Nanobody design notes for the target TsaE

Target, the tRNA threonylcarbamoyladenosine biosynthesis protein TsaE from Acidobacteriota: MTESETQTTRSEAETGAVGRDVAKTLGSGSVVLLSGDLGVGKTAFVRGMAEGLGIDPADVSSPTFTLVQEYRGGRLPLYHVDLYRLKSIEVPDLGLDEITLAGGVTAIEWPDRLPRPFAGAITVRIEHVDASTRTISIE

Starting binder, a nanobody of 115 residues: QVQLQESGGGLVQPGGSLRLSCAASGSISSFYGMGWYRQPPGKQREWVATITGDGELIYADSVKGRFAISRDNAKNTVYLQMNDLKPEDTAVYYCNALSRRSLSWGQGTQVTVSS

This is the structural model for those sequences.
């Protein structure tokens, strides 16, 4: 049974626009989990989310090395987390429970590294189709 | 799949009022949020208003004080009350909804504000 709908995007800008539309609907405490291969467009999606919250999208960069970035200036803070470099046993050291309770929106790249699921989180899956084309599904 | 259907558009004189409706096929009390967007002629679709799942109301600056978003959970319907309409408000108006399964859009309803 395939009740979920996938959305096709044909550029980084279109992928960002989906992120913007998602973020426009989100309230305080929302968690978005971003799945997809390296380079598929997860950070472009987060940049769109920043735009949707009224945060300057130029401030958004991949936090692969910094692990957690906070962006402000919009209606809610955006916490941008990248778990790519972490093993699941290391993730609790980031304090994600405290971050998600801080009352903003939290976007987590590479959520398969999480040791436990986040209740109520939105999973966004971005998959490669060709050089410029992606599919985005929400679960 | 959430299905959304807008209604209530039409032709109105400047200064007039319209109420748009967006009926959802699912229970909107469980959605993360619903919103209204508009696409003016020859322009990109732009955000107008949001009602979040916990009831927060958020508006674009261009419509604050003139438009009001609301919902009726029993009818699974979101409304956009549009007052003091201006020619610049002419657009196709779309609703959207973020559920646990999809970000869904309606088909749109035309609003024309003309003297």

The site on the target centred on a helix bearing Asp21, Val22, Lys24 and Thr25, and the following loop with Leu26, Gly27 and Ser28. Nearby were the strand residues Ile122, Ile138 and Glu139 and the loop residues Glu3, Glu5, Arg75 and Gly120. Numbering ran sequentially along each chain, with no antibody scheme. All structures and effects on binding came from a computational model assessing predicted interfaces, and none was measured.

The starting nanobody served as the first running best. Design 1 made the change Leu103Ile in its CDR3, where the leucine rested against target Asp21. The predicted effect was strongly negative, and the variant could not be placed on the target with confidence. Isoleucine branches closer to the backbone than leucine, a shape that may have fitted poorly in this particular background.

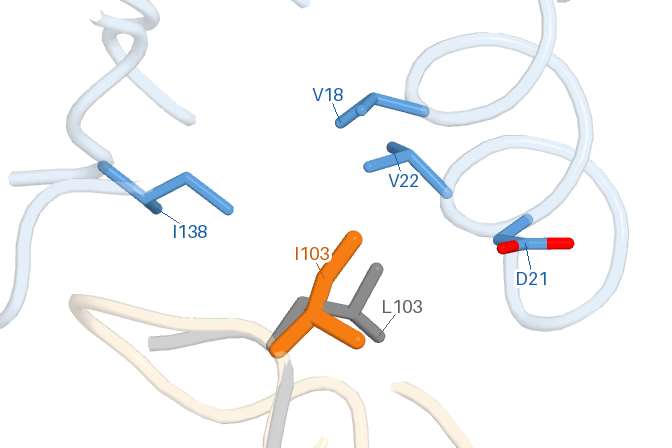
Leu103Ile laid onto the earlier pose, with the old side chain in gray, the new in orange, and target Val18, Asp21, Val22 and Ile138 in blue. Only one of the repeated predictions is pictured each time, with dashes for its possible hydrogen bonds; the discussion ignores those that don't recur across predictions.

Design 2 carried Ser99Gly, at a CDR3 serine that only grazed target Ile138. It was predicted to bind far more weakly, and no reliable complex emerged. So faint a contact did not explain the loss, although the flexibility of glycine may have loosened the loop.

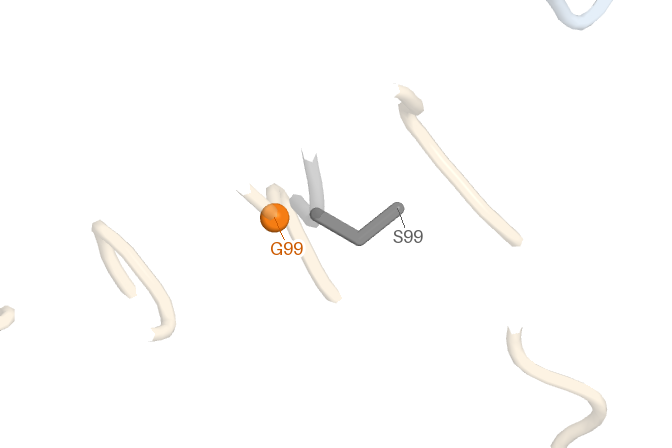
Ser99Gly, with no target residue near enough to be drawn.

Design 3 introduced Tyr32Gly in CDR1. The tyrosine lay against target Ile122 and hydrogen-bonded to the backbone of target Gly120. Predicted binding was greatly reduced, leaving the binder's position uncertain. Glycine offers neither a ring to cover a hydrophobic residue nor a hydroxyl to reach the target backbone, so the change probably removed an anchor.

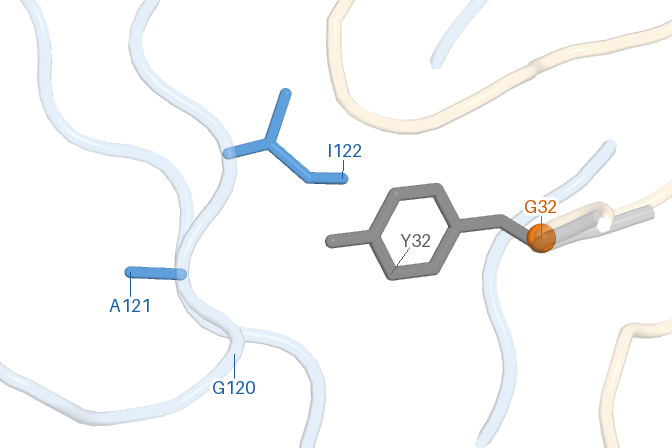
Tyr32Gly laid onto the earlier pose, beside target Gly120, Ala121 and Ile122.

Design 4 reversed a charge in CDR3 with Arg100Glu. The arginine made only glancing contact with target Gly120, Ile138 and Glu139. The change was predicted to impair binding severely, and it gave no dependable pose. Repulsion from target Glu139 was one possible cause, but the original contacts were too light to establish it.

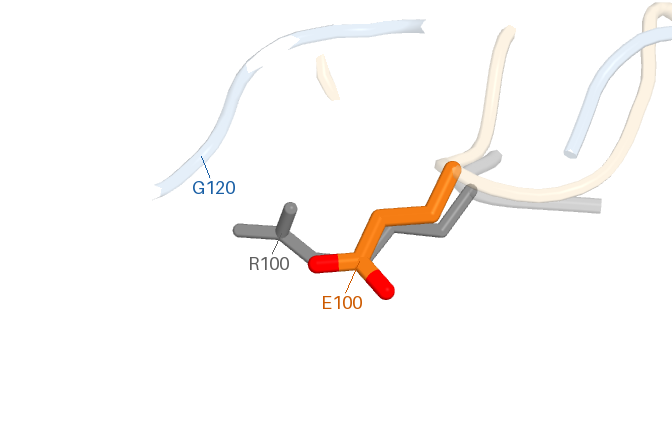
Arg100Glu laid onto the earlier pose, near target Gly120.

Design 5 tried Leu103Asp at the CDR3 leucine lying against target Asp21. It was predicted to bind much more weakly, with no clear placement on the target. The change exchanged a hydrophobic side chain for a carboxylate next to another carboxylate, which would be expected to cost both packing and electrostatic energy.

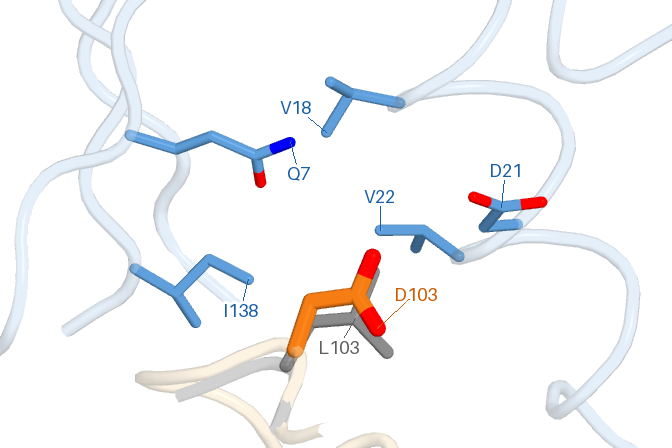
Leu103Asp laid onto the earlier pose, among target Gln7, Val18, Asp21, Val22 and Ile138.

Design 6 made the change Glu56Lys in CDR2, where the glutamate brushed target Arg75. Predicted binding was greatly improved, and this became the running best. The lysine itself held no stable contact with the target. Nearby, binder Gly53 gained a backbone-to-backbone hydrogen bond with target Thr25, while binder Asp54 settled against target Gly27 and hydrogen-bonded to the backbone of target Ser28. Binder Thr50 lost its hydrogen bond to the backbone of target Lys24. Simple charge pairing would have favored glutamate beside an arginine, so the benefit was probably indirect, through a better seating of CDR2 on the target loop.

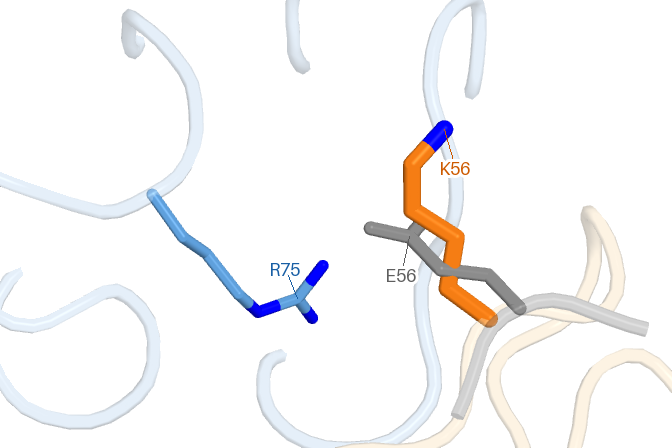
Glu56Lys, shown with target Arg75.

Design 7 added Met34Thr/Ile58Asn to the Lys56 binder. Met34 in CDR1 lightly touched target Thr25, and Ile58 in CDR2 leaned on target Arg75. The predicted effect was positive, and both changes were carried forward. Thr34 still only grazed target Thr25, and Asn58 kept just a faint contact with target Arg75. Elsewhere, binder Thr52 gained packing against target Leu26, and binder Ser104 lost a hydrogen bond to target Glu5. A further adjustment of CDR2 may have helped, but neither change could be credited alone.

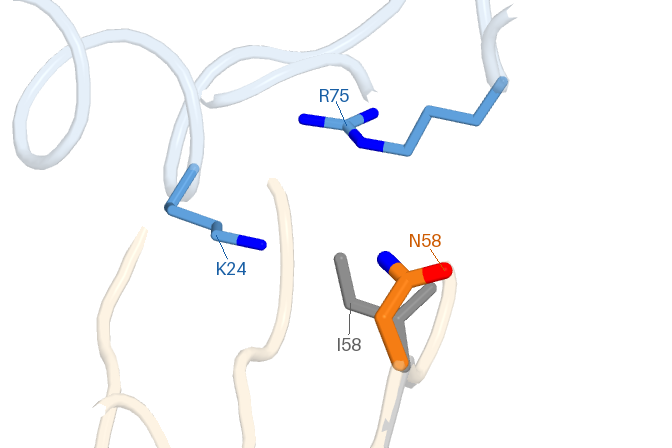
Ile58Asn, shown with target Lys24 and Arg75.

Design 8 combined Thr52Ile/Asn58Ala in CDR2. Thr52 sat against target Thr25 and Leu26, while Asn58 skimmed target Arg75. The pair was predicted to impair binding greatly, and no trustworthy pose was found. Both changes removed polar groups and one added bulk close to the target, so either could have disturbed the fit.

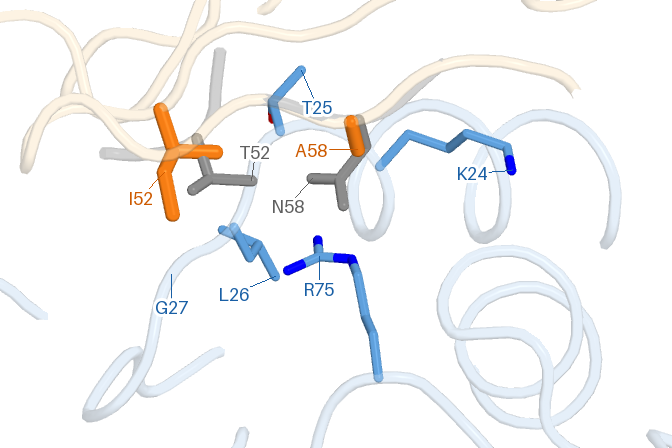
Thr52Ile/Asn58Ala, with target Lys24, Thr25, Leu26, Gly27 and Arg75.

In design 9, Leu103Ala shortened the CDR3 side chain that rested on target Asp21. Predicted binding was sharply reduced, and the arrangement of the complex became uncertain. A lone methyl group was probably too small to fill the space against the target helix.

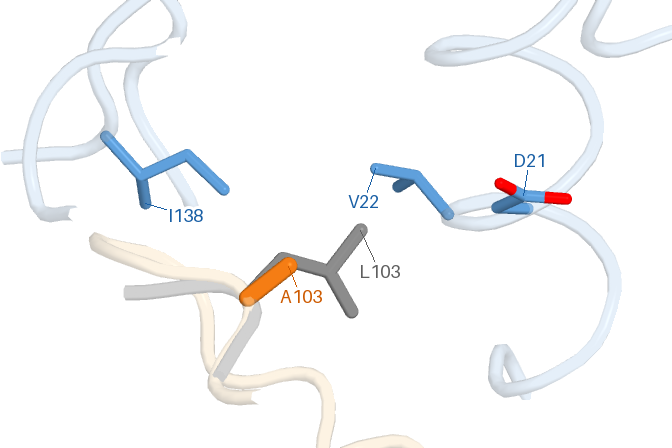
Leu103Ala laid onto the earlier pose, facing target Asp21, Val22 and Ile138.

Design 10 repeated Leu103Ile, now in the binder carrying Thr34, Lys56 and Asn58. The leucine still lay against target Asp21. This design was predicted to bind more tightly and became the running best. The pose shifted, and Ile103 reached target Val22 and Ile138 as well as Asp21. Binder Tyr32 gained a hydrogen bond to the backbone of target Glu139. In the binder framework, Tyr37 gave up its packing and hydrogen bond with target Asp21 to lie against target Lys24 and bond to its backbone, while Trp47 left that lysine. The wider hydrophobic contact of Ile103 was a plausible source of the gain. Since the same change had been strongly negative in design 1, its value appeared to depend on the changes accepted in between.

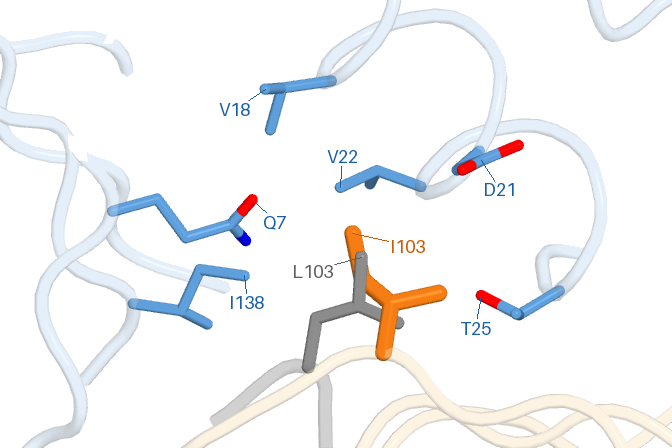
Leu103Ile, among target Gln7, Val18, Asp21, Val22, Thr25 and Ile138.

Design 11 applied the same exchange elsewhere in CDR3 with Leu98Ile. The leucine was nestled against target Thr25, Ile122 and Ile138. The predicted effect was large and negative, with no well-defined pose. Size and hydrophobicity were essentially conserved, which suggested that this spot between helix and strands was sensitive to side-chain shape.

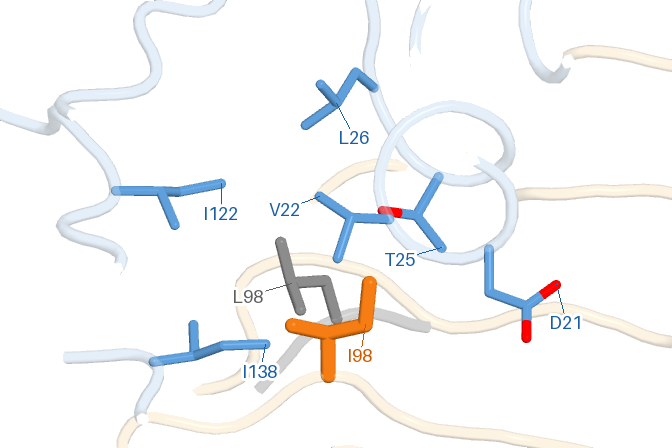
Leu98Ile, among target Asp21, Val22, Thr25, Leu26, Ile122 and Ile138.

Design 12 carried Asn96Phe at the start of CDR3. The asparagine hydrogen-bonded to the backbone of target Lys24 and rested on target Thr25. The variant was predicted to bind far more weakly and could not be positioned reliably. A phenylalanine side chain cannot make that hydrogen bond, and its ring may also have crowded the end of the helix.

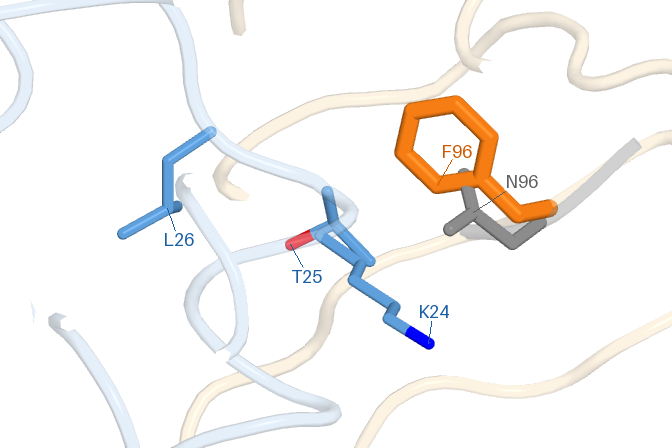
Asn96Phe laid onto the earlier pose, next to target Lys24, Thr25 and Leu26.

Design 13 paired Asn58Tyr/Ile103Leu. In the running best, Asn58 now hydrogen-bonded to the backbone of target Ser28, and Ile103 contacted target Asp21, Val22 and Ile138. Predicted binding was much reduced, and no convincing complex was obtained. Restoring leucine presumably gave back the gain of design 10. However, this sequence differed from design 7 only by Tyr58, and that design had held a defined pose, which suggested that the large ring was also poorly accommodated.

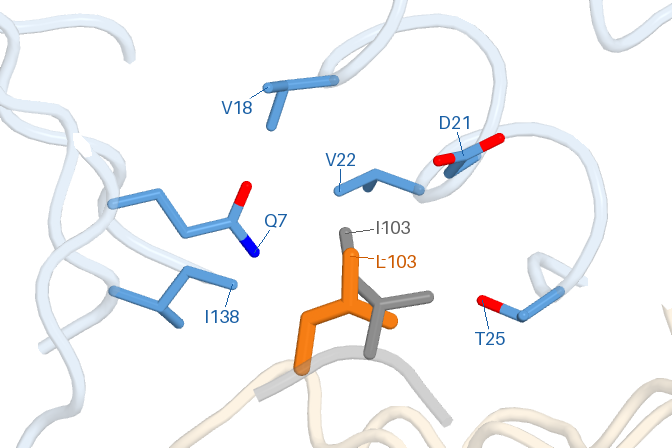
Ile103Leu, among target Gln7, Val18, Asp21, Val22, Thr25 and Ile138.

Design 14 made the change Thr52Leu in CDR2, where the threonine now lay against target Gly27. It was predicted to impair binding. Leu52 kept that contact and also reached target Leu26, so more contact did not mean a better design. Together with design 8, where Ile52 was not tested alone, this suggested that a small polar residue suited the target loop better than a larger hydrophobic one.

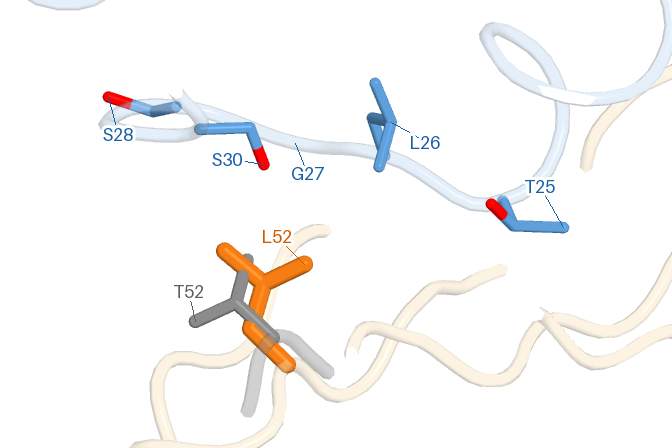
Thr52Leu, beside target Thr25, Leu26, Gly27, Ser28 and Ser30.

Design 15 introduced Gly53Ser in CDR2, at a glycine with no lasting target contact in the running best. The predicted effect was negative. The serine made no stable contact either, although binder Arg101 gained a backbone-to-backbone hydrogen bond with target Glu5. The contacts did not explain the result, but the CDR2 turn may have preferred backbone angles that are easier for glycine.

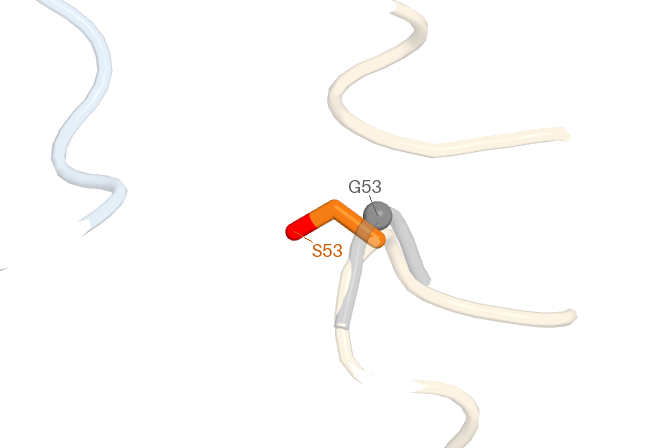
Gly53Ser, with no target residue close enough to appear.

The overall best was design 10, carrying Met34Thr/Glu56Lys/Ile58Asn/Leu103Ile. Its interface was modelled with confidence, and it was predicted to bind far more tightly than the starting nanobody.

Its sequence: QVQLQESGGGLVQPGGSLRLSCAASGSISSFYGTGWYRQPPGKQREWVATITGDGKLNYADSVKGRFAISRDNAKNTVYLQMNDLKPEDTAVYYCNALSRRSISWGQGTQVTVSS

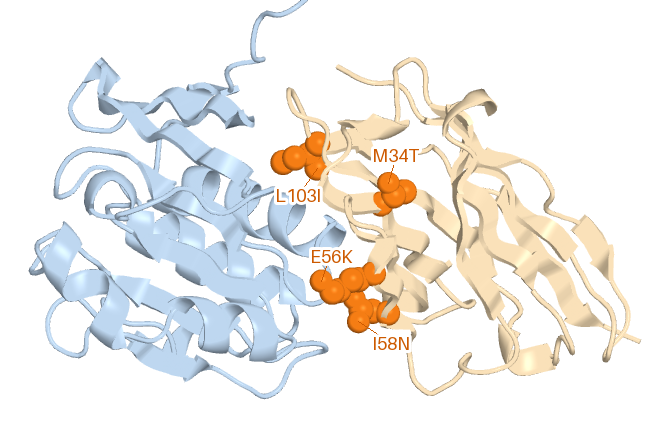
The whole final complex, with the target in pale blue, the binder in pale orange and the side chains that differ from the start as orange spheres.

Against this target, the predictions favored well-fitted aliphatic side chains in CDR3: Leu98 on target Thr25, Ile122 and Ile138, and Ile103 on target Asp21, Val22 and Ile138. Isoleucine was preferred at 103 only after Thr34, Lys56 and Asn58 were in place, with Lys56 apparently acting indirectly. Around this core, they favored side chains able to hydrogen-bond to the target backbone: binder Tyr32 to target Glu139, binder Tyr37 and Asn96 to target Lys24, and binder Asn58 to target Ser28. The ring of Tyr32 also covered target Ile122. Small residues suited CDR2, where Thr50 and Thr52 met target Leu26 and Gly27 and glycine was preferred at 53. Binder Trp47, Arg101 and Trp105 completed the interface on target Arg75, Glu3 and Lys24, respectively, though like Tyr37 and Thr50 they were never varied.

In the binder, the predictions disfavored a small or acidic residue at 103, isoleucine at 98, glycine at 32 or 99, glutamate at 56 or 100, and bulky replacements at 52, 58 or 96. They also favored revisiting a conservative change once other parts of the interface had moved.